Tuning a minibinder against a Campylobacter Panacea domain protein

The target is a Panacea domain-containing protein from Campylobacter sp., and the starting design is a four-helix minibinder of 68 residues.

Target sequence: MKAIDVARYFLLVASSLEAGDTISNLKMQKMLYYAQGWHFAHFNTPLFDDEIEAWKHGPVVRQVYNEFKKYGRDAISFDELDSFDKNTINSDEQEFITFVFKRLSRISAWELAELTHKEPPYKDNFVEAMNNNIPKDEIKNYFCTKLNEQIIKQKEILLNGTW

Starting binder: MSLREKLLALLQKYFPEEVVIFIYNRYVEREKGKKEPTEEEVRRAAVELLDEFLRRNPFTYFLYFFEQ

Structure prediction before any mutation:
């Protein structure tokens, strides 16, 4: 799937909520990064084929960044939905993207950027003044490993935890 | 405390409510009418039910992704 379609589905979910949630370009990029990583961890496949690059303020999908740079720091307009057909996205992917939005919507773009700075996929690939690709294998390995570590911790509690 | 009560206490201490409810209720139904299990049997059953939870509720566990 293309990252721009994922981004438009995020906008659709935001537009549907009663509170009128908004998404800046910076926040969109962090949401795309975590959506890709969690999709790898859960489905063992990428959500989108687009590359993710390590920029100063965290992971970025260049094509999506360029599409929305006209908004600067402001919220991306819901007019971007005018050309969007959600029916190109199957129901399982719709459910996943909706979940990712709901999980991340209350975390600020700045806080998400700070989280990404601490994580190996960004850390291992960020070089000042360069826009290095973050290899899909590194994203997959980090998110799968972190999920497995959480599962191992939970199983250790059950097997060996003090009653 | 019975092993059942010890399991519930352990689950409540370390696991989110959704996981606690899923594992405990299924454990009680699975073990209904059986003789008292060993501690090892209780712990292995809980792990099996956690594996089932993760297969059936894939998105819920991402709630804890950013936790320690």
């Amino acid at each position: 799937m293309k990252a721009i379609d994922v981004a438009r589905y995020f906008l659709l979910v935001a537009s549907s909520l009663e509170a009128g949630d908004t998404i800046s370009n910076l926040k969109m990029q962090k949401m795309l990064y975590y959506a890709q990583g969690w999709h790898f961890a859960h489905f063992n496949t990428p959500l989108f084929d687009d590359e993710i690059e390590a920029w100063k303020h965290g992971p970025v999908v260049r094509q999506v960044y360029n599409e929305f740079k006209k908004y600067g720091r402001d919220a991306i307009s819901f007019d971007e939905l005018d050309s969007f057909d959600k029916n190109t996205i199957n129901s399982d992917e719709q459910e996943f993207i909706t979940f990712v939005f709901k999980r991340l919507s209350r975390i600020s773009a700045w806080e998400l950027a700070e989280l990404t700075h601490k994580e190996p996929p960004y850390k291992d690939n960020f070089v000042e003044a360069m826009n290095n690709n973050i290899p899909k294998d590194e994203i997959k390995n980090y998110f799968c490993t972190k999920l497995n570590e959480q599962i191992i911790k939970q199983k250790e509690i059950l097997l060996n935890g003090t009653w | 405390m019975s092993l059942r009560e010890k399991l519930l206490a352990l689950l409540q201490k370390y696991f989110p409510e959704e996981v606690v409810i899923f594992i405990y209720n299924r454990y009680v139904e699975r073990e209904k009418g059986k003789k008292e299990p060993t501690e090892e049997e209780v712990r292995r059953a809980a792990v099996e039910l956690l594996d089932e939870f993760l297969r059936r509720n894939p998105f819920t566990y991402f709630l804890y992704f950013f936790e320690q």

All structures here are computer models, and all effects on binding are predicted from them, not measured.

The binder sits across two patches. Its first and third helices gather around the target's last helix and tail, from I151 to W163, where binder R43 hydrogen-bonds to the backbone and binder D51 forms a salt bridge with target K155. Toward the binder's C-terminus, F59, F62, F65 and F66 rest against an aromatic surface that includes target Y34, W38, H42, F43 and F99. Each variant is compared with the parent sequence, meaning the best design so far.

1. In the D51->W, F65->I variant, the binder's predicted hold on the target is weaker. Tryptophan reaches target I151 but gives up the salt bridge to K155. Isoleucine loses the phenylalanine's contacts with target Y34, W38, F143 and K146, and only grazes Q150. Either loss could be responsible, and neither mutation is kept.

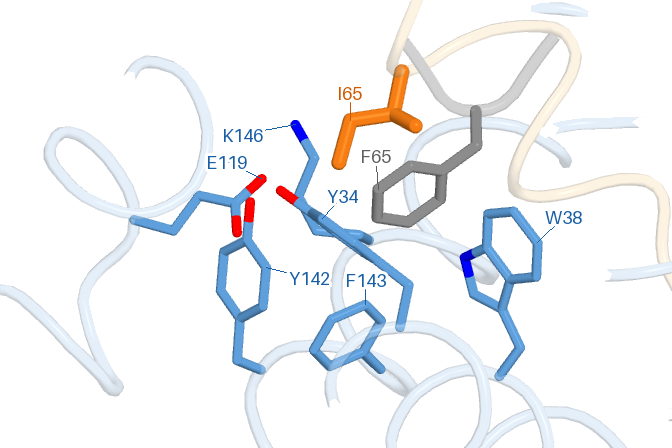
F65->I near target Y34, W38, F143 and K146, with the old side chain gray, the new one orange and target residues blue. Throughout, dashed lines are the polar contacts of just the one model drawn; the description keeps to bonds found in a majority of the models.

2. The combination L10->I, F59->W and Y61->S is computed to be neutral for binding. Isoleucine keeps target W163 but leaves I157 and L158, while serine hardly reaches target L147. Tryptophan still covers target F43, E95, F96 and F99, so one large ring may be standing in for another. The parent sequence stays.

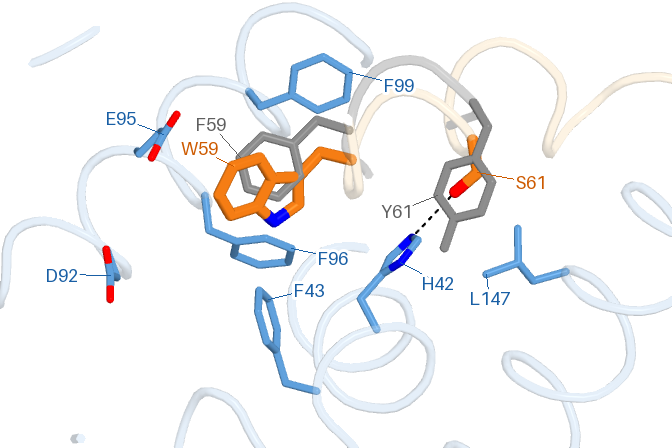
F59->W and Y61->S with target H42, F43, F96, F99 and L147.

3. Where L50->F, F59->E and F62->I are made, predicted affinity is preserved. The ring at 50 adds contact with target K155. Glutamate at 59 retains only target H42, and isoleucine at 62 only W38 and F99. A gain at one patch might offset losses at the other, though the contacts do not settle this. Nothing carries forward.

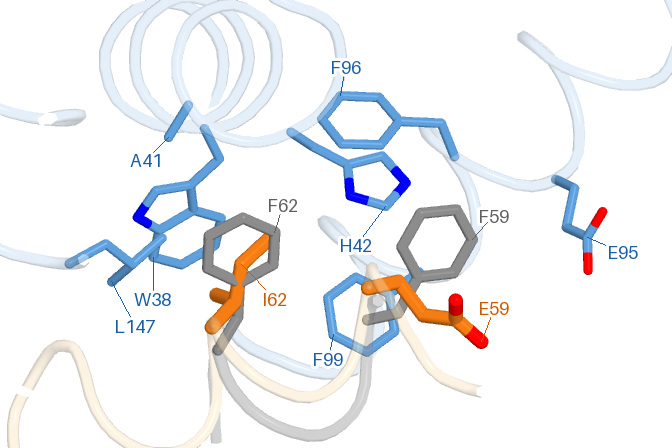
F62->I and F59->E with target W38, H42, F96 and F99.

4. Next to the parent sequence, the R43->Q, D51->E, L63->W variant is expected to bind equally well. Glutamine still hydrogen-bonds to the backbone of target L158 and L159, and glutamate maintains the salt bridge to K155, which may explain the tolerance. Tryptophan finds no lasting partner. The parent is unchanged.

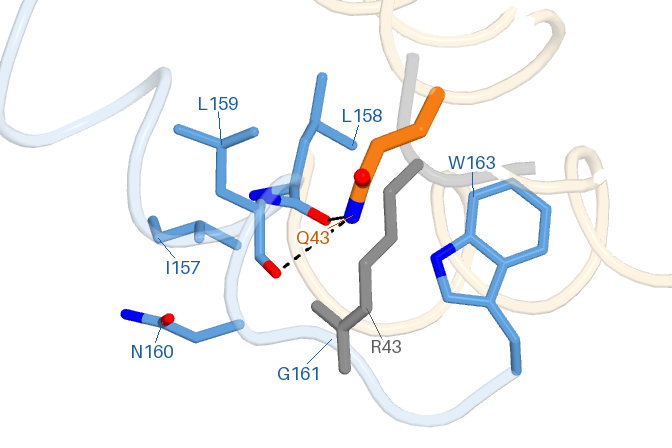
R43->Q beside target L158, L159, G161 and W163.

5. K6->R with L50->Y is neutral for modelled binding. Arginine lies against target W163 just as lysine does, a swap of one long, positive side chain for another. Tyrosine adds target K155 to the leucine's contacts with Q154 and L158, without a net benefit in this pairing. Neither is adopted.

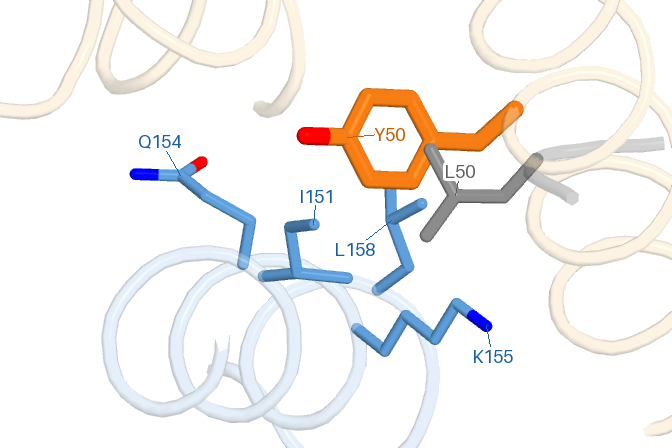
L50->Y beside target I151, Q154, K155 and L158.

6. The predicted outcome of L3->Q and Y64->N is no change in binding. Two marginal positions pick up hydrogen bonds, glutamine to target W163 and asparagine, through a backbone interaction, to target Q150. Binder E39 meanwhile loses its own bond to W163, so the changes may roughly cancel. The parent stays.

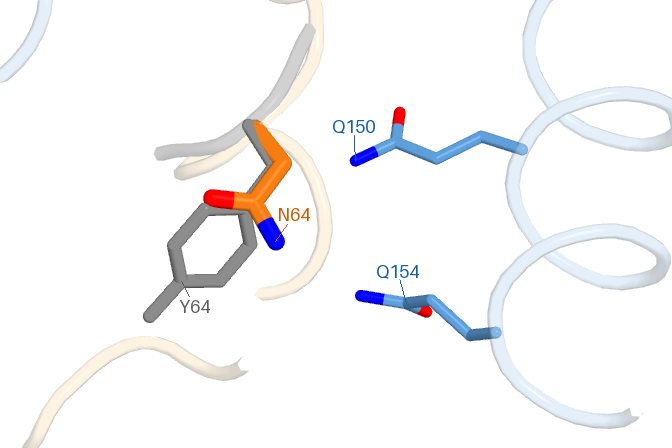
Y64->N beside target Q150 and Q154.

7. In the L50->F, Y64->F variant, the computed hold on the target is stronger. Binder F50 spans target I151, Q154, K155 and L158, where leucine reaches only Q154 and L158. Without its hydroxyl, the ring at 64 goes from brushing target Q150 to resting on Q154. Fuller coverage of this helix is a plausible reason, and both mutations enter the parent sequence.

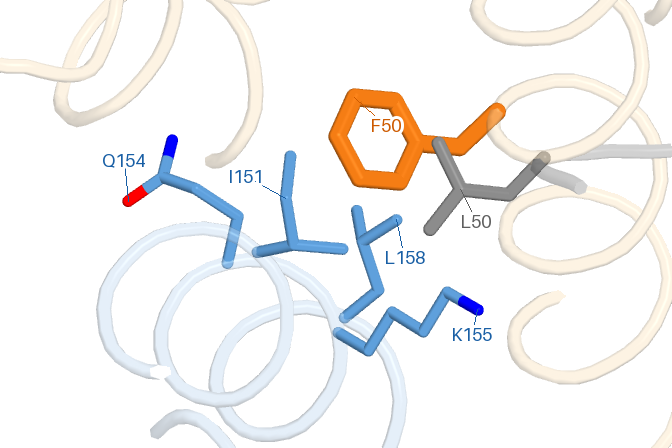
L50->F beside target I151, Q154, K155 and L158.

8. For Y14->R, I21->R and T60->A, the predicted verdict is stabilizing for binding. Binder R14 stays on target I157 but loses the tyrosine's backbone hydrogen bond with Q154. Position 21 has no stable target contact before or after, and alanine at 60 gives up target F99. The contacts do not explain the gain. All three mutations carry forward.

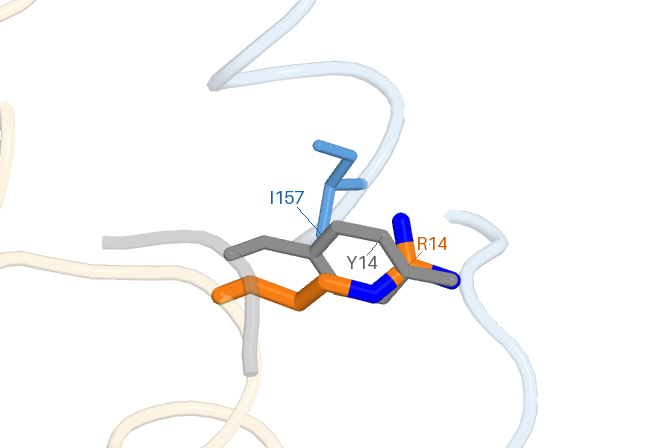
Y14->R beside target I157.

9. Where R43->V, Y61->W and F62->Y are made, predicted affinity falls sharply. Valine has no polar group to replace the arginine's hydrogen bonds to the target's tail. The new rings gain hydrogen bonds, but position 61 leaves target I151 and position 62 leaves A41, H42 and L147. Both patches are disturbed, so the cause is unclear. The variant is dropped.

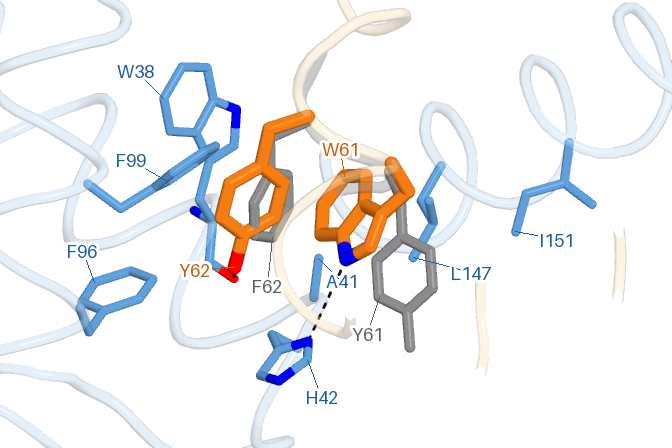
F62->Y and Y61->W with target W38, H42, F99 and L147.

10. Next to the parent sequence, the K6->R, F65->K, F66->Y variant is expected to bind far worse. Lysine abandons the site formed by target Y34, W38, Y142, F143 and K146, and tyrosine loses target Y34, W38, L104 and I107. Since K6->R keeps its contact and is tolerated in variant 5, the two phenylalanine replacements are the likelier cause. None is kept.

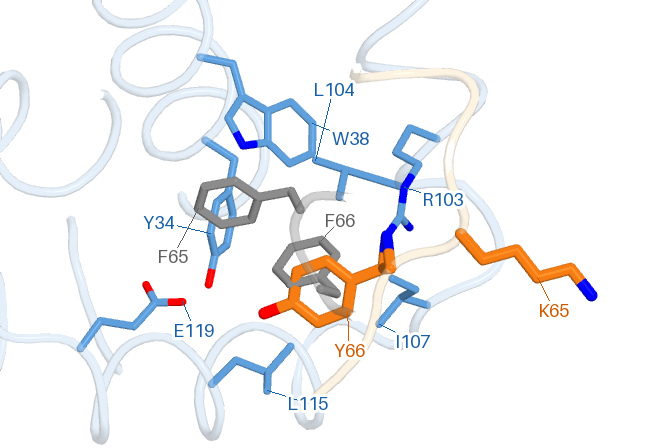
F66->Y and F65->K with target Y34, W38, R103, L104, I107 and L115.

11. Together, L7->F, E39->G and F62->D are strongly unfavorable for modelled binding. Position 7 still meets target W163, but glycine removes the glutamate's hydrogen bond to it. Aspartate hydrogen-bonds to target H42 while losing A41 and L147, and placing its charge against target W38 and F99 is probably costly. The parent stands.

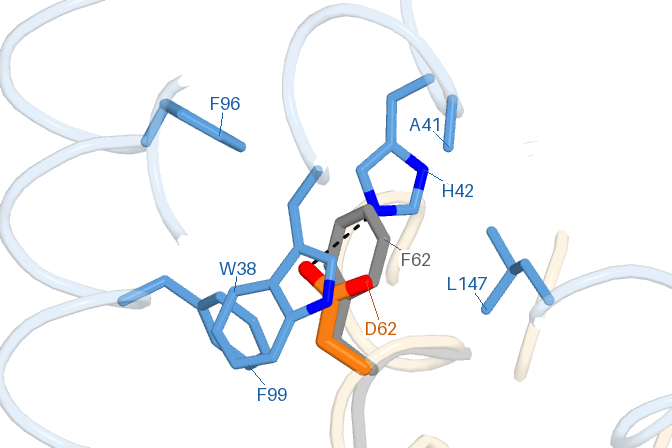
F62->D among target W38, A41, H42, F99 and L147.

12. The predicted outcome of F59->V and F62->Y is a loss of binding. Valine only skims target H42 and F43, where phenylalanine also covers E95, F96 and F99. Tyrosine keeps target H42 and F99 but loses W38, A41 and L147. Thinner packing may be the reason, although variant 3 tolerates something similar alongside L50->F. Both mutations are discarded.

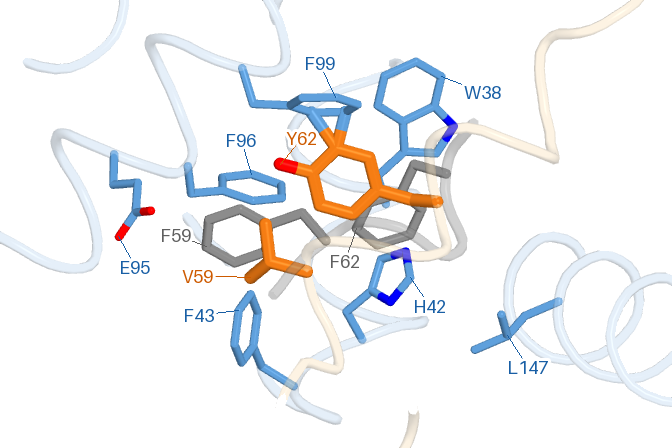
F62->Y and F59->V with target W38, H42, F43, F96 and F99.

13. In the V42->L, F50->M, F59->Y variant, the modelled hold on the target is weaker. Leucine makes fuller contact with target W163, but binder E39 loses touch with that residue. Methionine misses target I151, while tyrosine keeps all the partners of binder F59. The visible losses lie along the target's last helix and tail, though a cost from the added hydroxyl cannot be excluded. The parent stays.

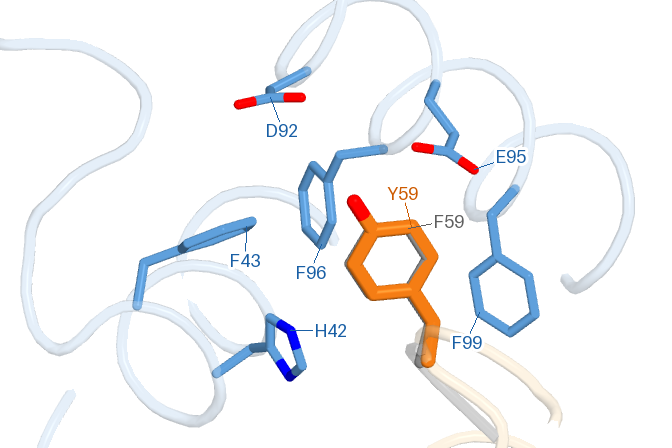
F59->Y among target H42, F43, E95, F96 and F99.

14. The pair V42->W and F62->D is computed to be destabilizing for binding. Tryptophan settles against target W163, which valine scarcely reaches. Aspartate again trades packing on target A41 and L147 for hydrogen bonds involving H42 and R103. As in variant 11, these seem poor compensation for a nonpolar ring. Neither mutation is retained.

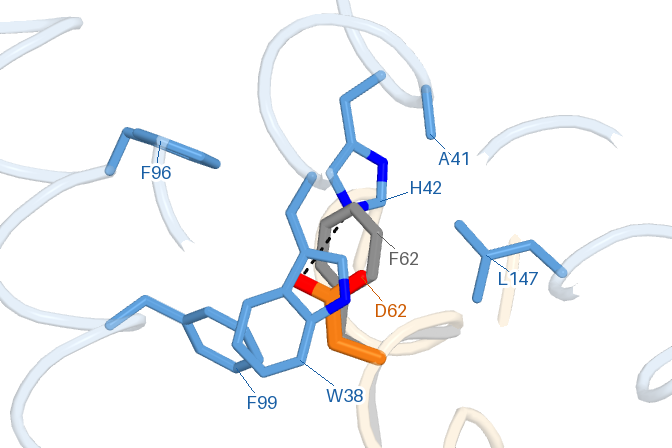
F62->D with target W38, H42, F96, F99 and L147.

15. Where F50->P and F62->L are made, predicted affinity drops steeply. Proline loses all steady contact with the target and, lacking a backbone NH, may distort the binder's third helix. Leucine keeps target W38, F99 and L147. The whole binder shifts, with its K6 and L7 leaving target W163. Proline is the likelier culprit, and the variant is set aside.

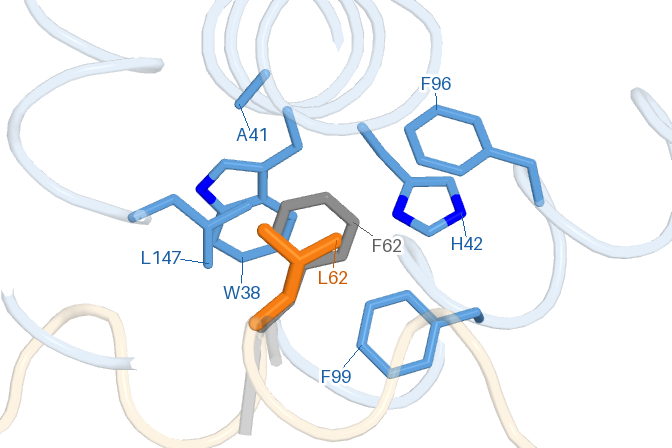
F62->L among target W38, A41, H42, F99 and L147.

16. Next to the parent sequence, the L63->D, F64->Y variant is predicted to bind worse. Aspartate gains a salt bridge to target R103 and tyrosine stays on Q154, while binder F50 loses target I151. An ion pair does not always repay the cost of taking its charges out of water, and restoring the hydroxyl at 64 may also matter. The parent is unchanged.

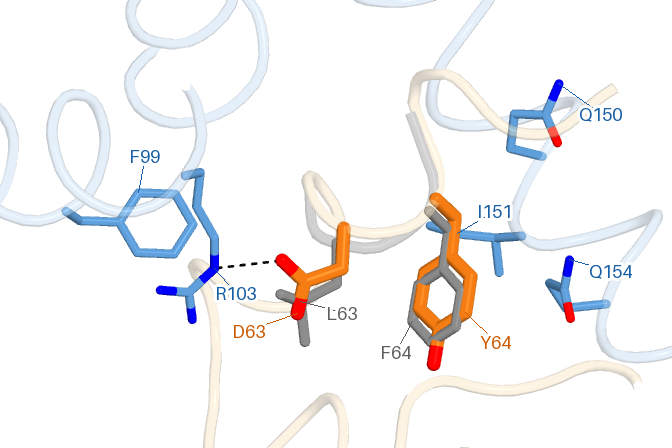
F64->Y and L63->D with target F99, R103, Q150, I151 and Q154.

17. Y61->R with E67->S is strongly favorable for predicted binding. Arginine leaves target H42 but lies along L147 and I151, and serine preserves a backbone hydrogen bond with target Q150. Elsewhere, binder L10 and A46 regain target I157 and L158, and binder P58 gains a backbone hydrogen bond with target H42. These modest changes do not fully explain so large an effect. Both mutations join the parent sequence.

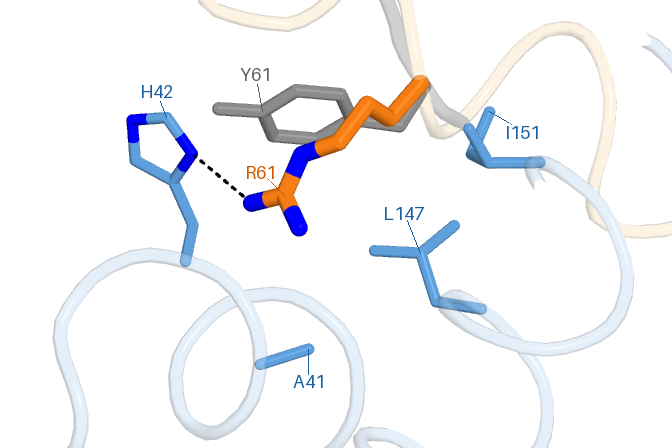
Y61->R beside target A41, H42, L147 and I151.

18. The computed outcome of R14->I, L54->R and F59->Q is a large loss of binding. Isoleucine adds contact with target L158, but arginine at 54 brings a positive charge close to target K155. Glutamine keeps only target F43 from the phenylalanine's broad footprint. Repulsion and lost packing probably combine, and the variant is dropped.

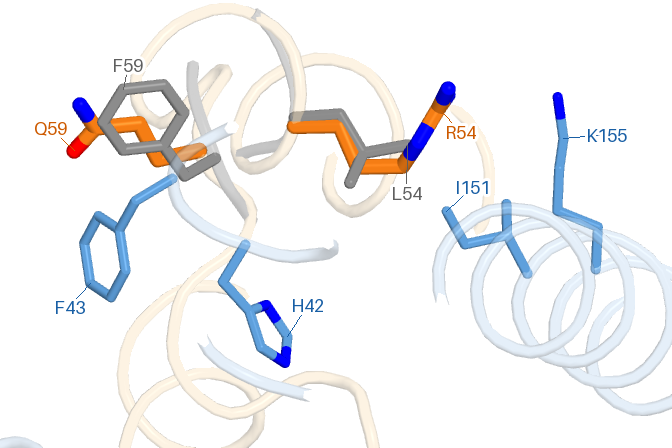
F59->Q and L54->R with target H42, F43, I151 and K155, the old binder overlaid on the new pose.

19. In the R56->K, R61->Y variant, the predicted hold on the target is weaker. Position 56 has no lasting target contact either way, and tyrosine meets target L147 and I151 as arginine does. However, binder L10 and A46 lose the contacts recovered in variant 17, and binder F64 loses a backbone hydrogen bond with target Q150. This suggests that R61 helps indirectly, though it is never changed alone. The parent is retained.

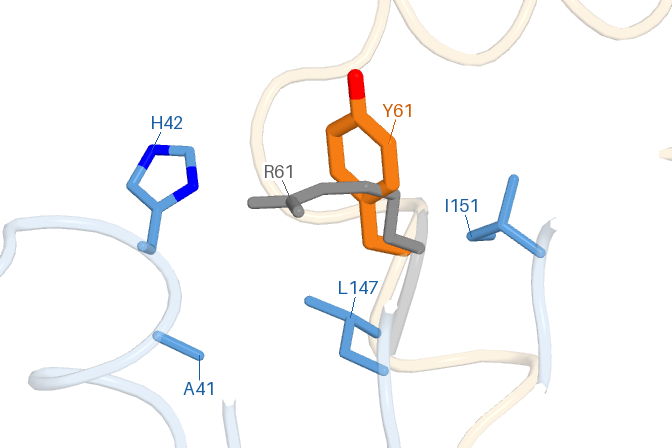
R61->Y beside target A41, H42, L147 and I151.

The best design overall is variant 17, which carries Y14->R, I21->R, L50->F, T60->A, Y61->R, Y64->F and E67->S. Its interface is modelled with confidence, and it is predicted to bind far better than the starting design.

Final binder: MSLREKLLALLQKRFPEEVVRFIYNRYVEREKGKKEPTEEEVRRAAVELFDEFLRRNPFARFLFFFSQ

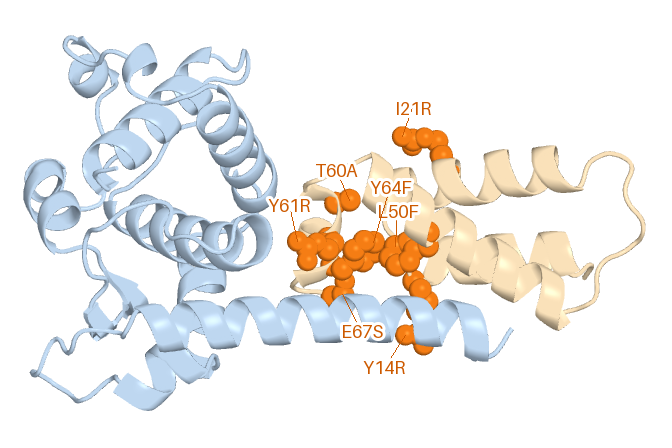
The final complex, with the target pale blue, the binder pale orange and side chains that differ from the start as orange spheres.

What does this target want from a binder? Because the mutations come in groups, preferences at single positions are inferences. On the aromatic surface around target W38 and F99, the predictions favor phenylalanines at binder positions 59, 62, 65 and 66. Both variants that replace F65 fare worse. Positions 59 and 62 have some latitude, since tryptophan or glutamate at 59 and isoleucine at 62 appear in neutral variants, but every variant with aspartate or tyrosine at 62 loses ground.

Along the target's last helix, the predictions favor phenylalanines at binder positions 50 and 64, covering target I151 and Q154, and arginine at 61 together with serine at 67. At the tail, they favor a hydrogen-bond donor at binder position 43, either arginine or glutamine, with an acidic residue at 51 facing target K155. Binder R14, R21 and A60 are favored as a set, for reasons the contacts leave open.

The changes to avoid, by these predictions, are proline at binder position 50, a positive charge at 54 beside target K155, and charged side chains in place of the rings at 62 and 65. An extra hydrogen bond or salt bridge is no guarantee of better predicted binding, especially when nonpolar packing is lost along the way.